Substitutions in a minibinder against flavodoxin

The target was flavodoxin from a Mollicutes bacterium.

Target sequence: MKIGIVVYSQTGNTLSVASKLYEELKQEGNKVSLIRVEAKRSIKQNVFEIIKTPNVEEYDIIVFASFVEAFRLNPVMKKYLENIETLKNKNIFVFITQMLPYTWLGGNQTLKQTINICEQKEGNIIGSGIINWKNKLRDEKTHDLIDKIVSQLKGIKQHEKKH

Starting binder sequence: DDEDDEMIILNIIALLKAYKKSKSKGKEKIKEAIKDLIKELKSKKGRKELIDYLKDNHPDLLPILEEILKQ

The two are predicted to dock like this:
């Protein structure tokens, strides 16, 4: 069973969470890859070009990770996900980071938006989470999120063995 | 730093739009978030970029920002 962590991160916040998840899953003995969507962009001019578009076909489980930009999914990750042909037969976990302190200031909307795109591609959402980067309990919430993901993946591995 | 300031500016603009539309309960929390983000624009360069961007792209939001900063 192959796991892909696909991350787009502008300031490194999302990448740091994705990297911790990668190390934890690797320690558990999983076949896991940490892969970046890469883009050239001018935020001020609101233009971008995606220069690295990871192919996710080989993964059974995909973790999509990105960040809130102006109350919604950043345009790079949105475009990347919209260009995926299909997520059929993929188990998907989604997490996002946000700079703003309250999830109602964009986090909830972004998570729903991201999940909706994945579901339109026929992906099976197995869970989701939000990390408030300005929350002083950020480290604890990060560990909780990682534990949630690891637990979800253990449940899937048990079902795979029974079939 | 310059990439961090751009992200902060975009969030301030989104918060200003939300502040303008908010009628009551969330308005004070949105104002606090705006003030906190402005403090993170530590340099005069970042604050000038915010003002210039508002003048060029969102002139209706500039008076709202100025009102918030008077408080």
């Amino acid at each position: 069973m192959k796991i892909g962590i696909v991350v787009y991160s502008q300031t490194g916040n999302t990448l740091s969470v994705a990297s911790k998840l990668y190390e934890e899953l690797k320690q558990e003995g999983n076949k896991v890859s940490l892969i970046r969507v890469e883009a050239k962009r001018s935020i001020k001019q609101n233009v971008f070009e995606i220069i690295k578009t990871p192919n996710v076909e080989e993964y059974d489980i995909i973790v999509f990770a990105s960040f809130v930009e102006a109350f919604r999914l950043n345009p790079v990750m949105k475009k990347y996900l919209e260009n995926i042909e299909t997520l059929k037969n993929k188990n998907i976990f989604v997490f996002i980071t946000q700079m703003l302190p309250y999830t109602w200031l964009g986090g909830n909307q972004t998570l729903k938006q991201t999940i909706n795109i994945c579901e339109q591609k026929e992906g099976n959402i197995i869970g989701s989470g939000i990390i408030n980067w300005k929350n002083k309990l950020r480290d604890e919430k990060t560990h909780d999120l990682i534990d949630k993901i690891v637990s979800q993946l253990k449940g899937i591995k048990q079902h795979e063995k029974k079939h | 730093d310059d990439e961090d300031d751009e992200m902060i500016i975009l969030n301030i603009i989104a918060l200003l739009k939300a502040y303008k539309k908010s009628k009551s309960k969330g308005k004070e929390k949105i104002k606090e978030a705006i003030k906190d983000l402005i403090k993170e624009l530590k340099s005069k360069k970042g604050r000038k970029e915010l003002i210039d961007y508002l003048k060029d792209n969102h002139p209706d939001l500039l008076p709202i920002l100025e009102e918030i900063l008077k408080q």

All structures and outcomes described here were computed, and none was measured.

Changing E to D at binder position 6 strengthened predicted binding. E6 had touched target I43, whereas D6 also reached target K44, which gained a salt bridge with binder E49. The shorter acid may have fitted better beside this lysine, and the variant became the template.

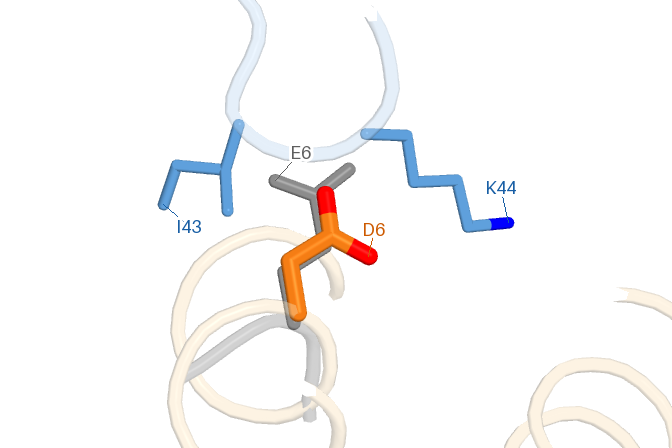
E to D at position 6 beside target I43 and K44, with the old side chain gray, the new one orange and target residues blue. Each close-up shows one of several predicted models, with close polar atoms joined by dashes; a bond that most other predictions lack is treated as absent in the text.

With D to S at position 6, A to L at 14, A to G at 18 and I to Y at 30, the modelled complex appeared less stable than the template's. The original residues had met target I43, K44, A70, F71 and W104. The variant could not be placed reliably, leaving the cause unresolved, and was dropped.

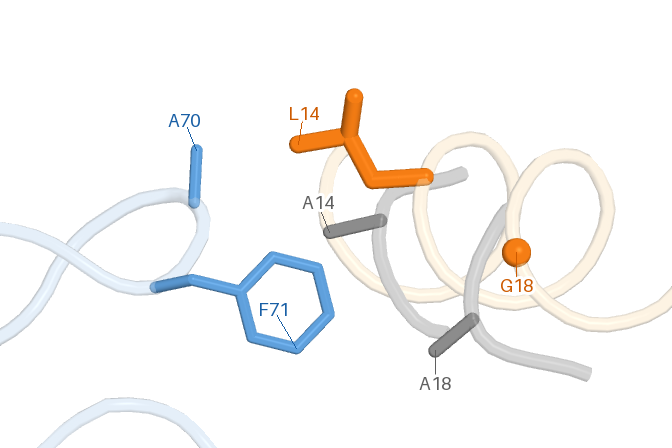
A to L at position 14 and A to G at 18, with target A70 and F71.

M to Q at position 7 gave a tighter predicted binder and was kept. Methionine had rested against target Q10, I43, F67 and E69. Glutamine retained I43 and E69 and formed a hydrogen bond to the latter, suggesting that an amide suited this acidic neighbor better.

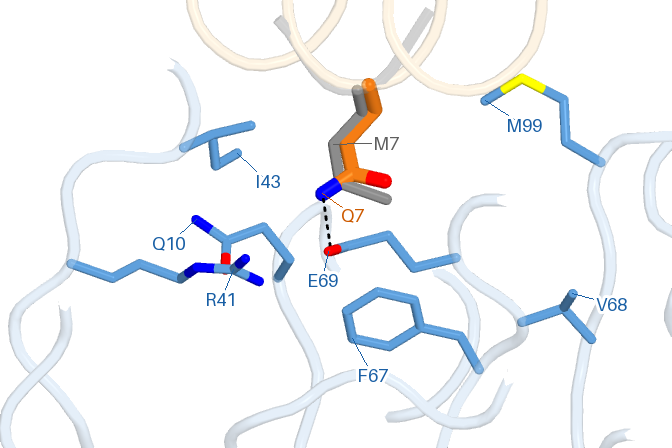
M to Q at position 7 near target Q10, I43, F67 and E69.

Between the template and a variant with A to G at position 18 and E to R at 40, the prediction favored the template. Glycine lost alanine's contact with target F71, and arginine replaced a salt bridge to target K134 with a close pair of positive charges. Binder D6 also lost its salt bridge to target K44. Either substitution could have been responsible.

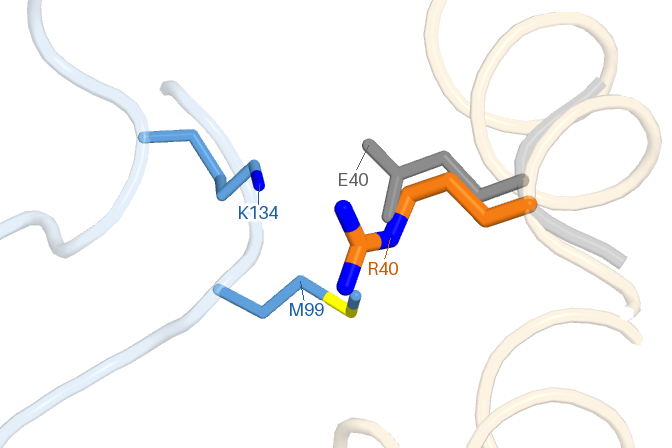
E to R at position 40, with target M99 and K134.

Changing E to A at position 3, L to E at 10 and A to F at 18 greatly harmed predicted binding, and the template stood. No dependable structure emerged. L10 had lain against target I43 and E69, where an acid might be repelled, and phenylalanine might have crowded target F71, but neither effect was isolated.

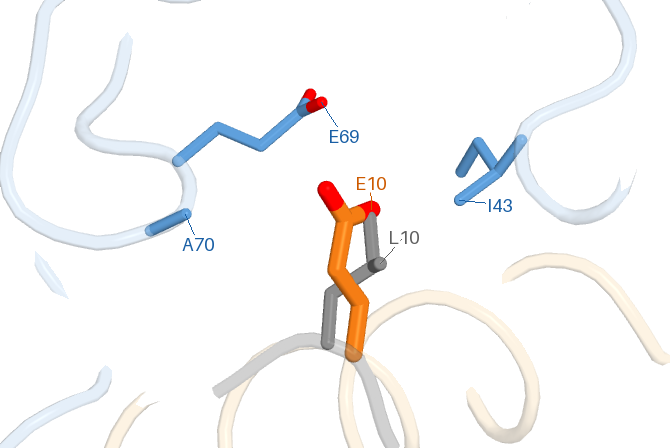
L to E at position 10, with target I43, E69 and A70.

With A to V at position 33 and L to M at 37, predicted binding improved, and both were kept. Alanine had only grazed target L105, whereas valine met P101, Y102 and L105. Methionine preserved leucine's contacts with target M99 and L100. Fuller coverage of this hydrophobic loop was a plausible explanation, although the substitutions were not tested apart.

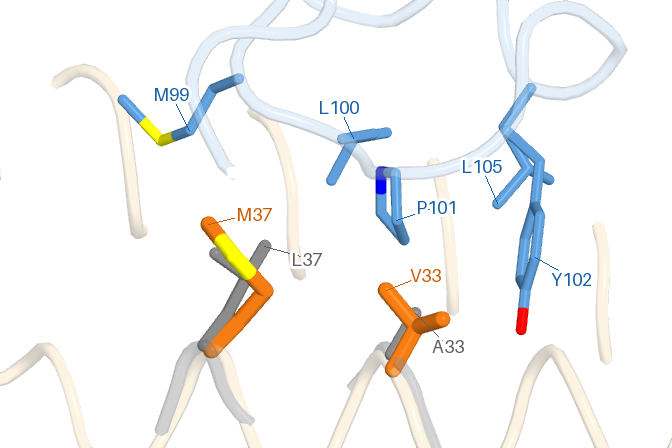
A to V at position 33 and L to M at 37, with target M99 through Y102 and L105.

E to Q at position 3 and N to F at 11 made predicted binding much weaker and were discarded. Position 3 made little contact either way. Phenylalanine touched target V68, E69, A70 and L100 but could not reproduce asparagine's hydrogen bond to the A70 backbone, and binder D6 lost packing against target K44. The hydrogen bond may have been worth more than the added bulk.

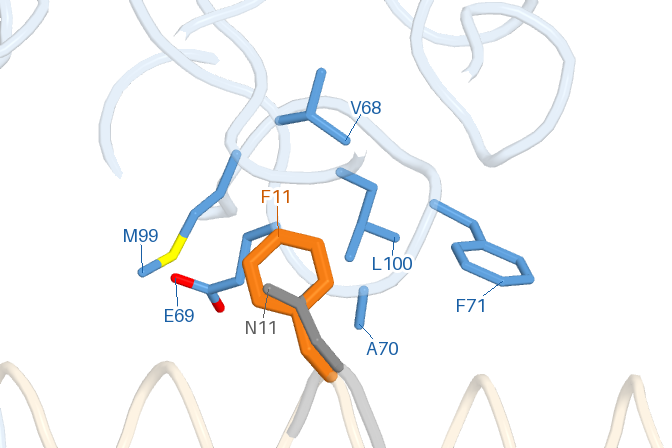
N to F at position 11, with target V68 through F71 and L100.

Carrying Q to M at position 7, A to E at 14 and V to L at 33, the computed complex appeared less stable, and the template was retained. Methionine gave up the hydrogen bond to target E69, leucine missed target L105, and binder N11 lost its bond to the target A70 backbone. A new salt bridge from E14 to target R72 apparently did not compensate.

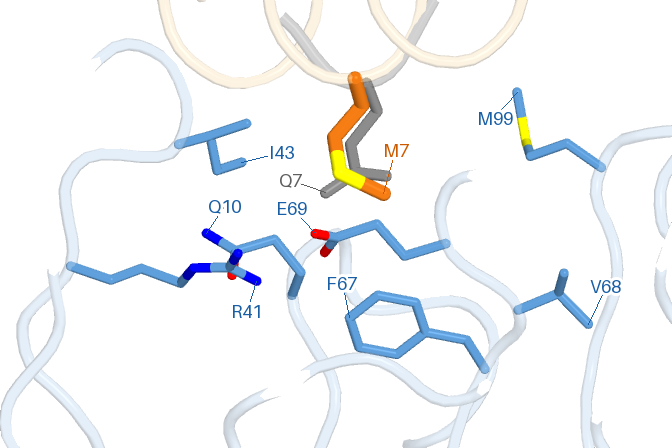
Q to M at position 7 near target I43, F67 and E69.

D to S at position 1 and I to A at 13 produced a tighter predicted binder, which became the template. Neither position touched the target consistently before or after. Binder E3 and D4 gained contacts with target Q10 and T11, respectively, while contacts with target I43, W104 and L105 were lost elsewhere. These shifts did not clearly explain the result.

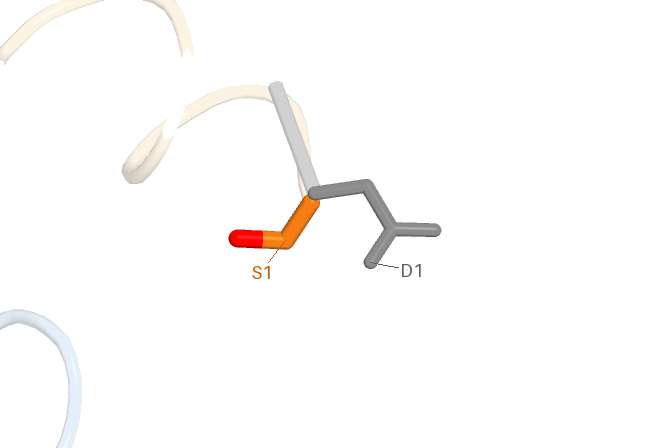
D to S at position 1, with no target residue close enough to be drawn.

Of the template and a variant with G to T at position 26, G to A at 46 and I to V at 68, the variant was the better predicted binder and was adopted. Threonine rested against target W104, which glycine had only brushed, while positions 46 and 68 stayed off the interface. Binder I9, K29 and V33 gained contacts with target K44, W104 and L105, respectively. Better packing and the replacement of two flexible helical glycines may both have contributed.

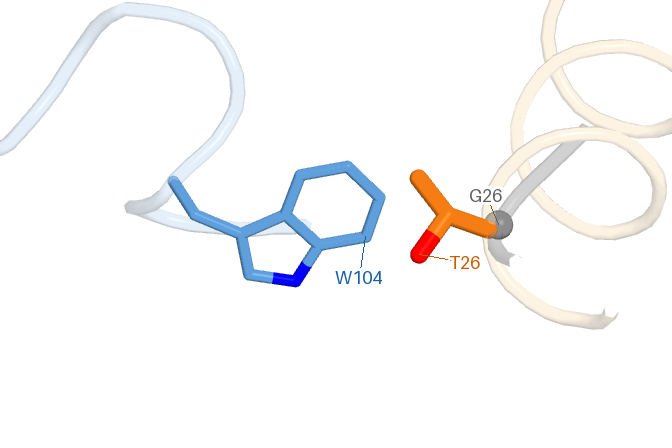
G to T at position 26 beside target W104.

Changing Q to H at position 7, I to R at 8 and A to V at 14 hurt predicted binding, so none was kept. Histidine still formed a hydrogen bond to target E69, and valine still met target A70 and F71. Arginine, however, largely lost isoleucine's contact with target M99, and contacts with target L100 and L105 disappeared elsewhere. Poorer hydrophobic packing may have outweighed new hydrogen bonds at the binder's N-terminus.

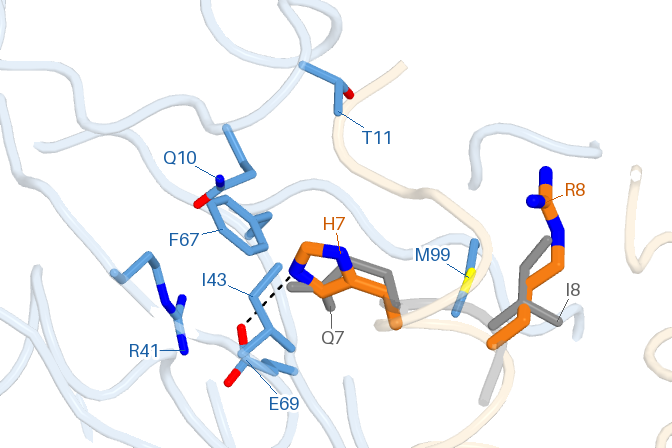
Q to H at position 7 and I to R at 8, with target I43, E69 and M99.

With K to I at position 29, predicted binding held about steady, and the template was unchanged. Both residues lay against target Y102 and W104, suggesting that these rings needed a nonpolar chain more than a charge.

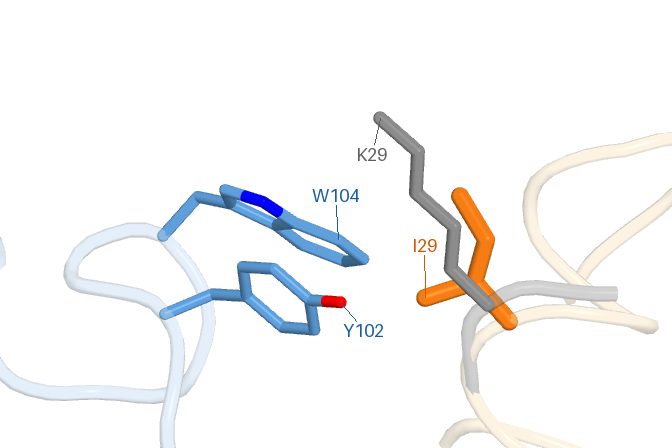
K to I at position 29 beside target Y102 and W104.

E to D at position 40 made little difference to predicted binding and was not adopted. Either acid formed the salt bridge to target K134, so charge seemed to matter more than length, although binder D6 and I9 lost packing against target K44.

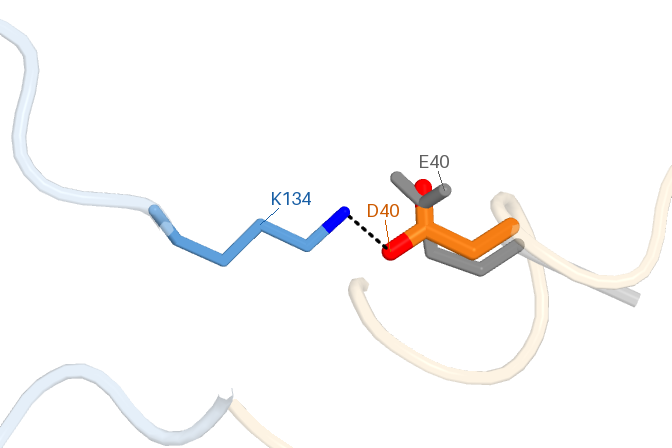
E to D at position 40 beside target K134.

With D to H at position 6, I to V at 9, L to I at 10 and L to F at 15, the modelled complex appeared far less stable, and the variant was dropped. Its placement was too uncertain to yield contacts. Histidine removed an acid paired with target K44, and phenylalanine might have crowded target F71, L100 and L105, but no single cause could be assigned.

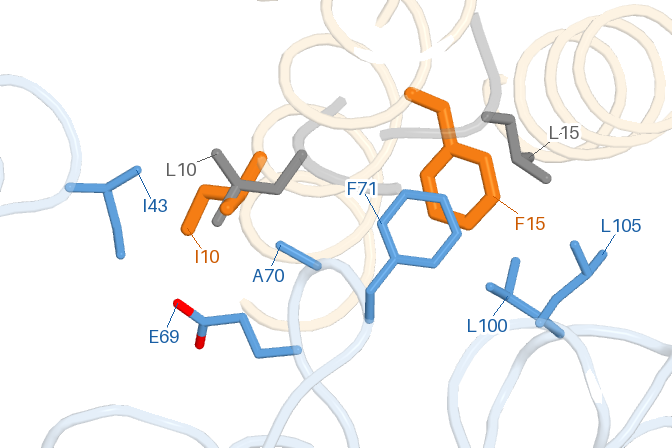
L to F at position 15 and L to I at 10, with target I43, E69, F71, L100 and L105.

E to P at position 3 and E to D at 40 gave a predicted binder about as tight as the template, which was retained. Proline only skimmed target Q10, T11 and I43, where glutamate had packed against Q10 and I43, and the bridge to target K134 persisted. Close contact at position 3 seemed dispensable.

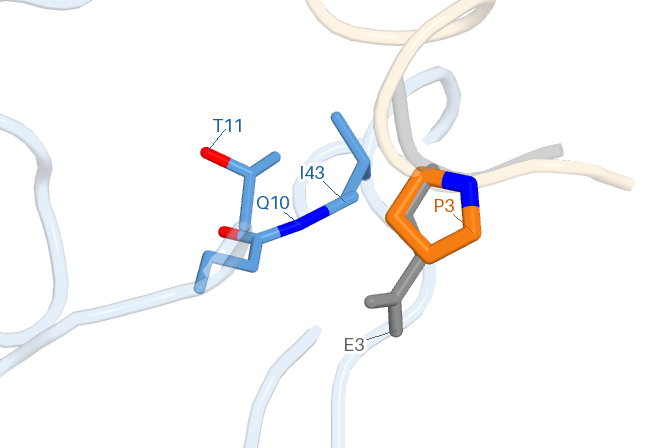
E to P at position 3 near target Q10, T11 and I43.

Between the template and a variant with E to P at position 3, D to V at 4, K to I at 29 and K to G at 39, the prediction favored the variant, which was carried forward. Proline again made only light contact, valine kept aspartate's contact with target T11, isoleucine stayed against target Y102 and W104, and position 39 remained off the interface. The earlier neutral results at 3 and 29 pointed toward positions 4 and 39 or a combined effect, but the contacts offered no clear explanation.

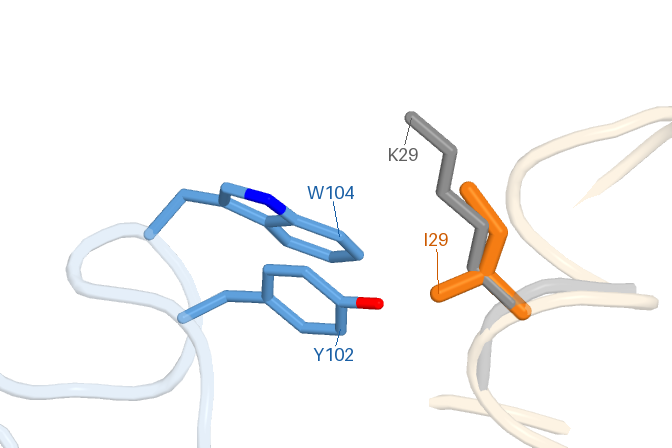
K to I at position 29, with target Y102 and W104.

Changing N to R at position 11 and V to Y at 33 sharply reduced predicted binding, and both were discarded. Arginine touched target M99 and L100 but lost the hydrogen bond to the A70 backbone, while tyrosine traded target L105 for L100. Binder D6 also lost hold of target K44, and binder I8 of target M99. The larger side chains may have shifted the binder.

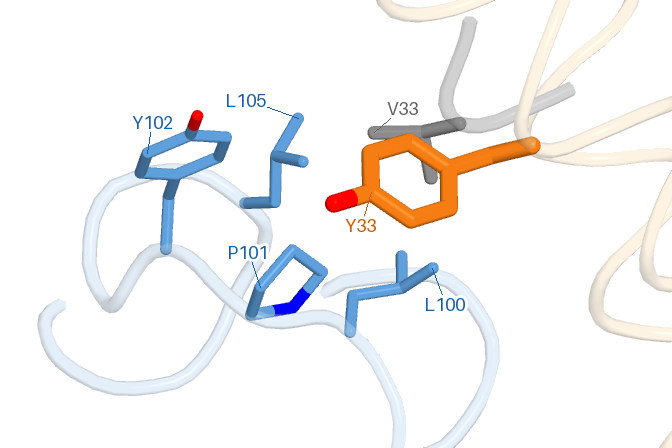
V to Y at position 33, with target L100, P101, Y102 and L105.

The best design was the template formed by the substitutions at positions 3, 4, 29 and 39, and it was predicted to bind far better than the starting binder.

Final binder sequence: SDPVDDQIILNIAALLKAYKKSKSKTKEIIKEVIKDMIGELKSKKARKELIDYLKDNHPDLLPILEEVLKQ

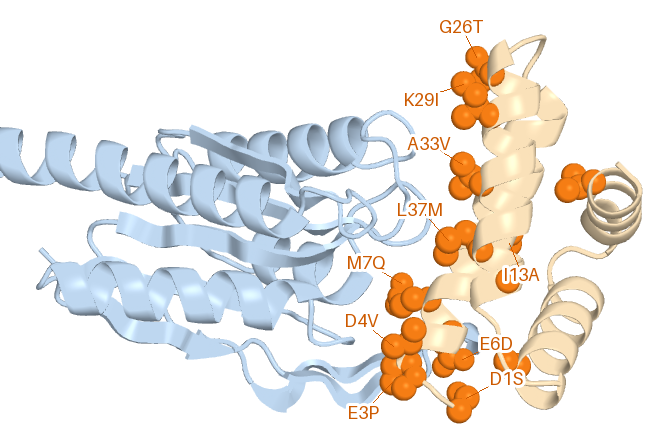
The whole final complex, with the target pale blue, the binder pale orange and side chains that differ from the start as orange spheres.

Overall, the predictions favored a hydrophobic face with a few well-placed polar groups. Binder I8, L15, V33 and M37 covered the target loop from M99 to L105, while T26, I29 and I30 met target W104. Binder L10 lay against target I43, and the small A14 and A18 against target F71. The favored polar residues were amides at binder positions 7 and 11, bonding to target E69 and the A70 backbone, and acids at 6, 40 and 49, paired with target K44 and K134.

The predictions disfavored variants with bulky replacements for binder N11, residues larger than valine at 33, arginine at 8 or 40, or changes to the acid at 6 that removed its charge, the leucines at 10 and 15 or the alanines at 14 and 18. Each of these came with other substitutions, so the individual costs remained uncertain.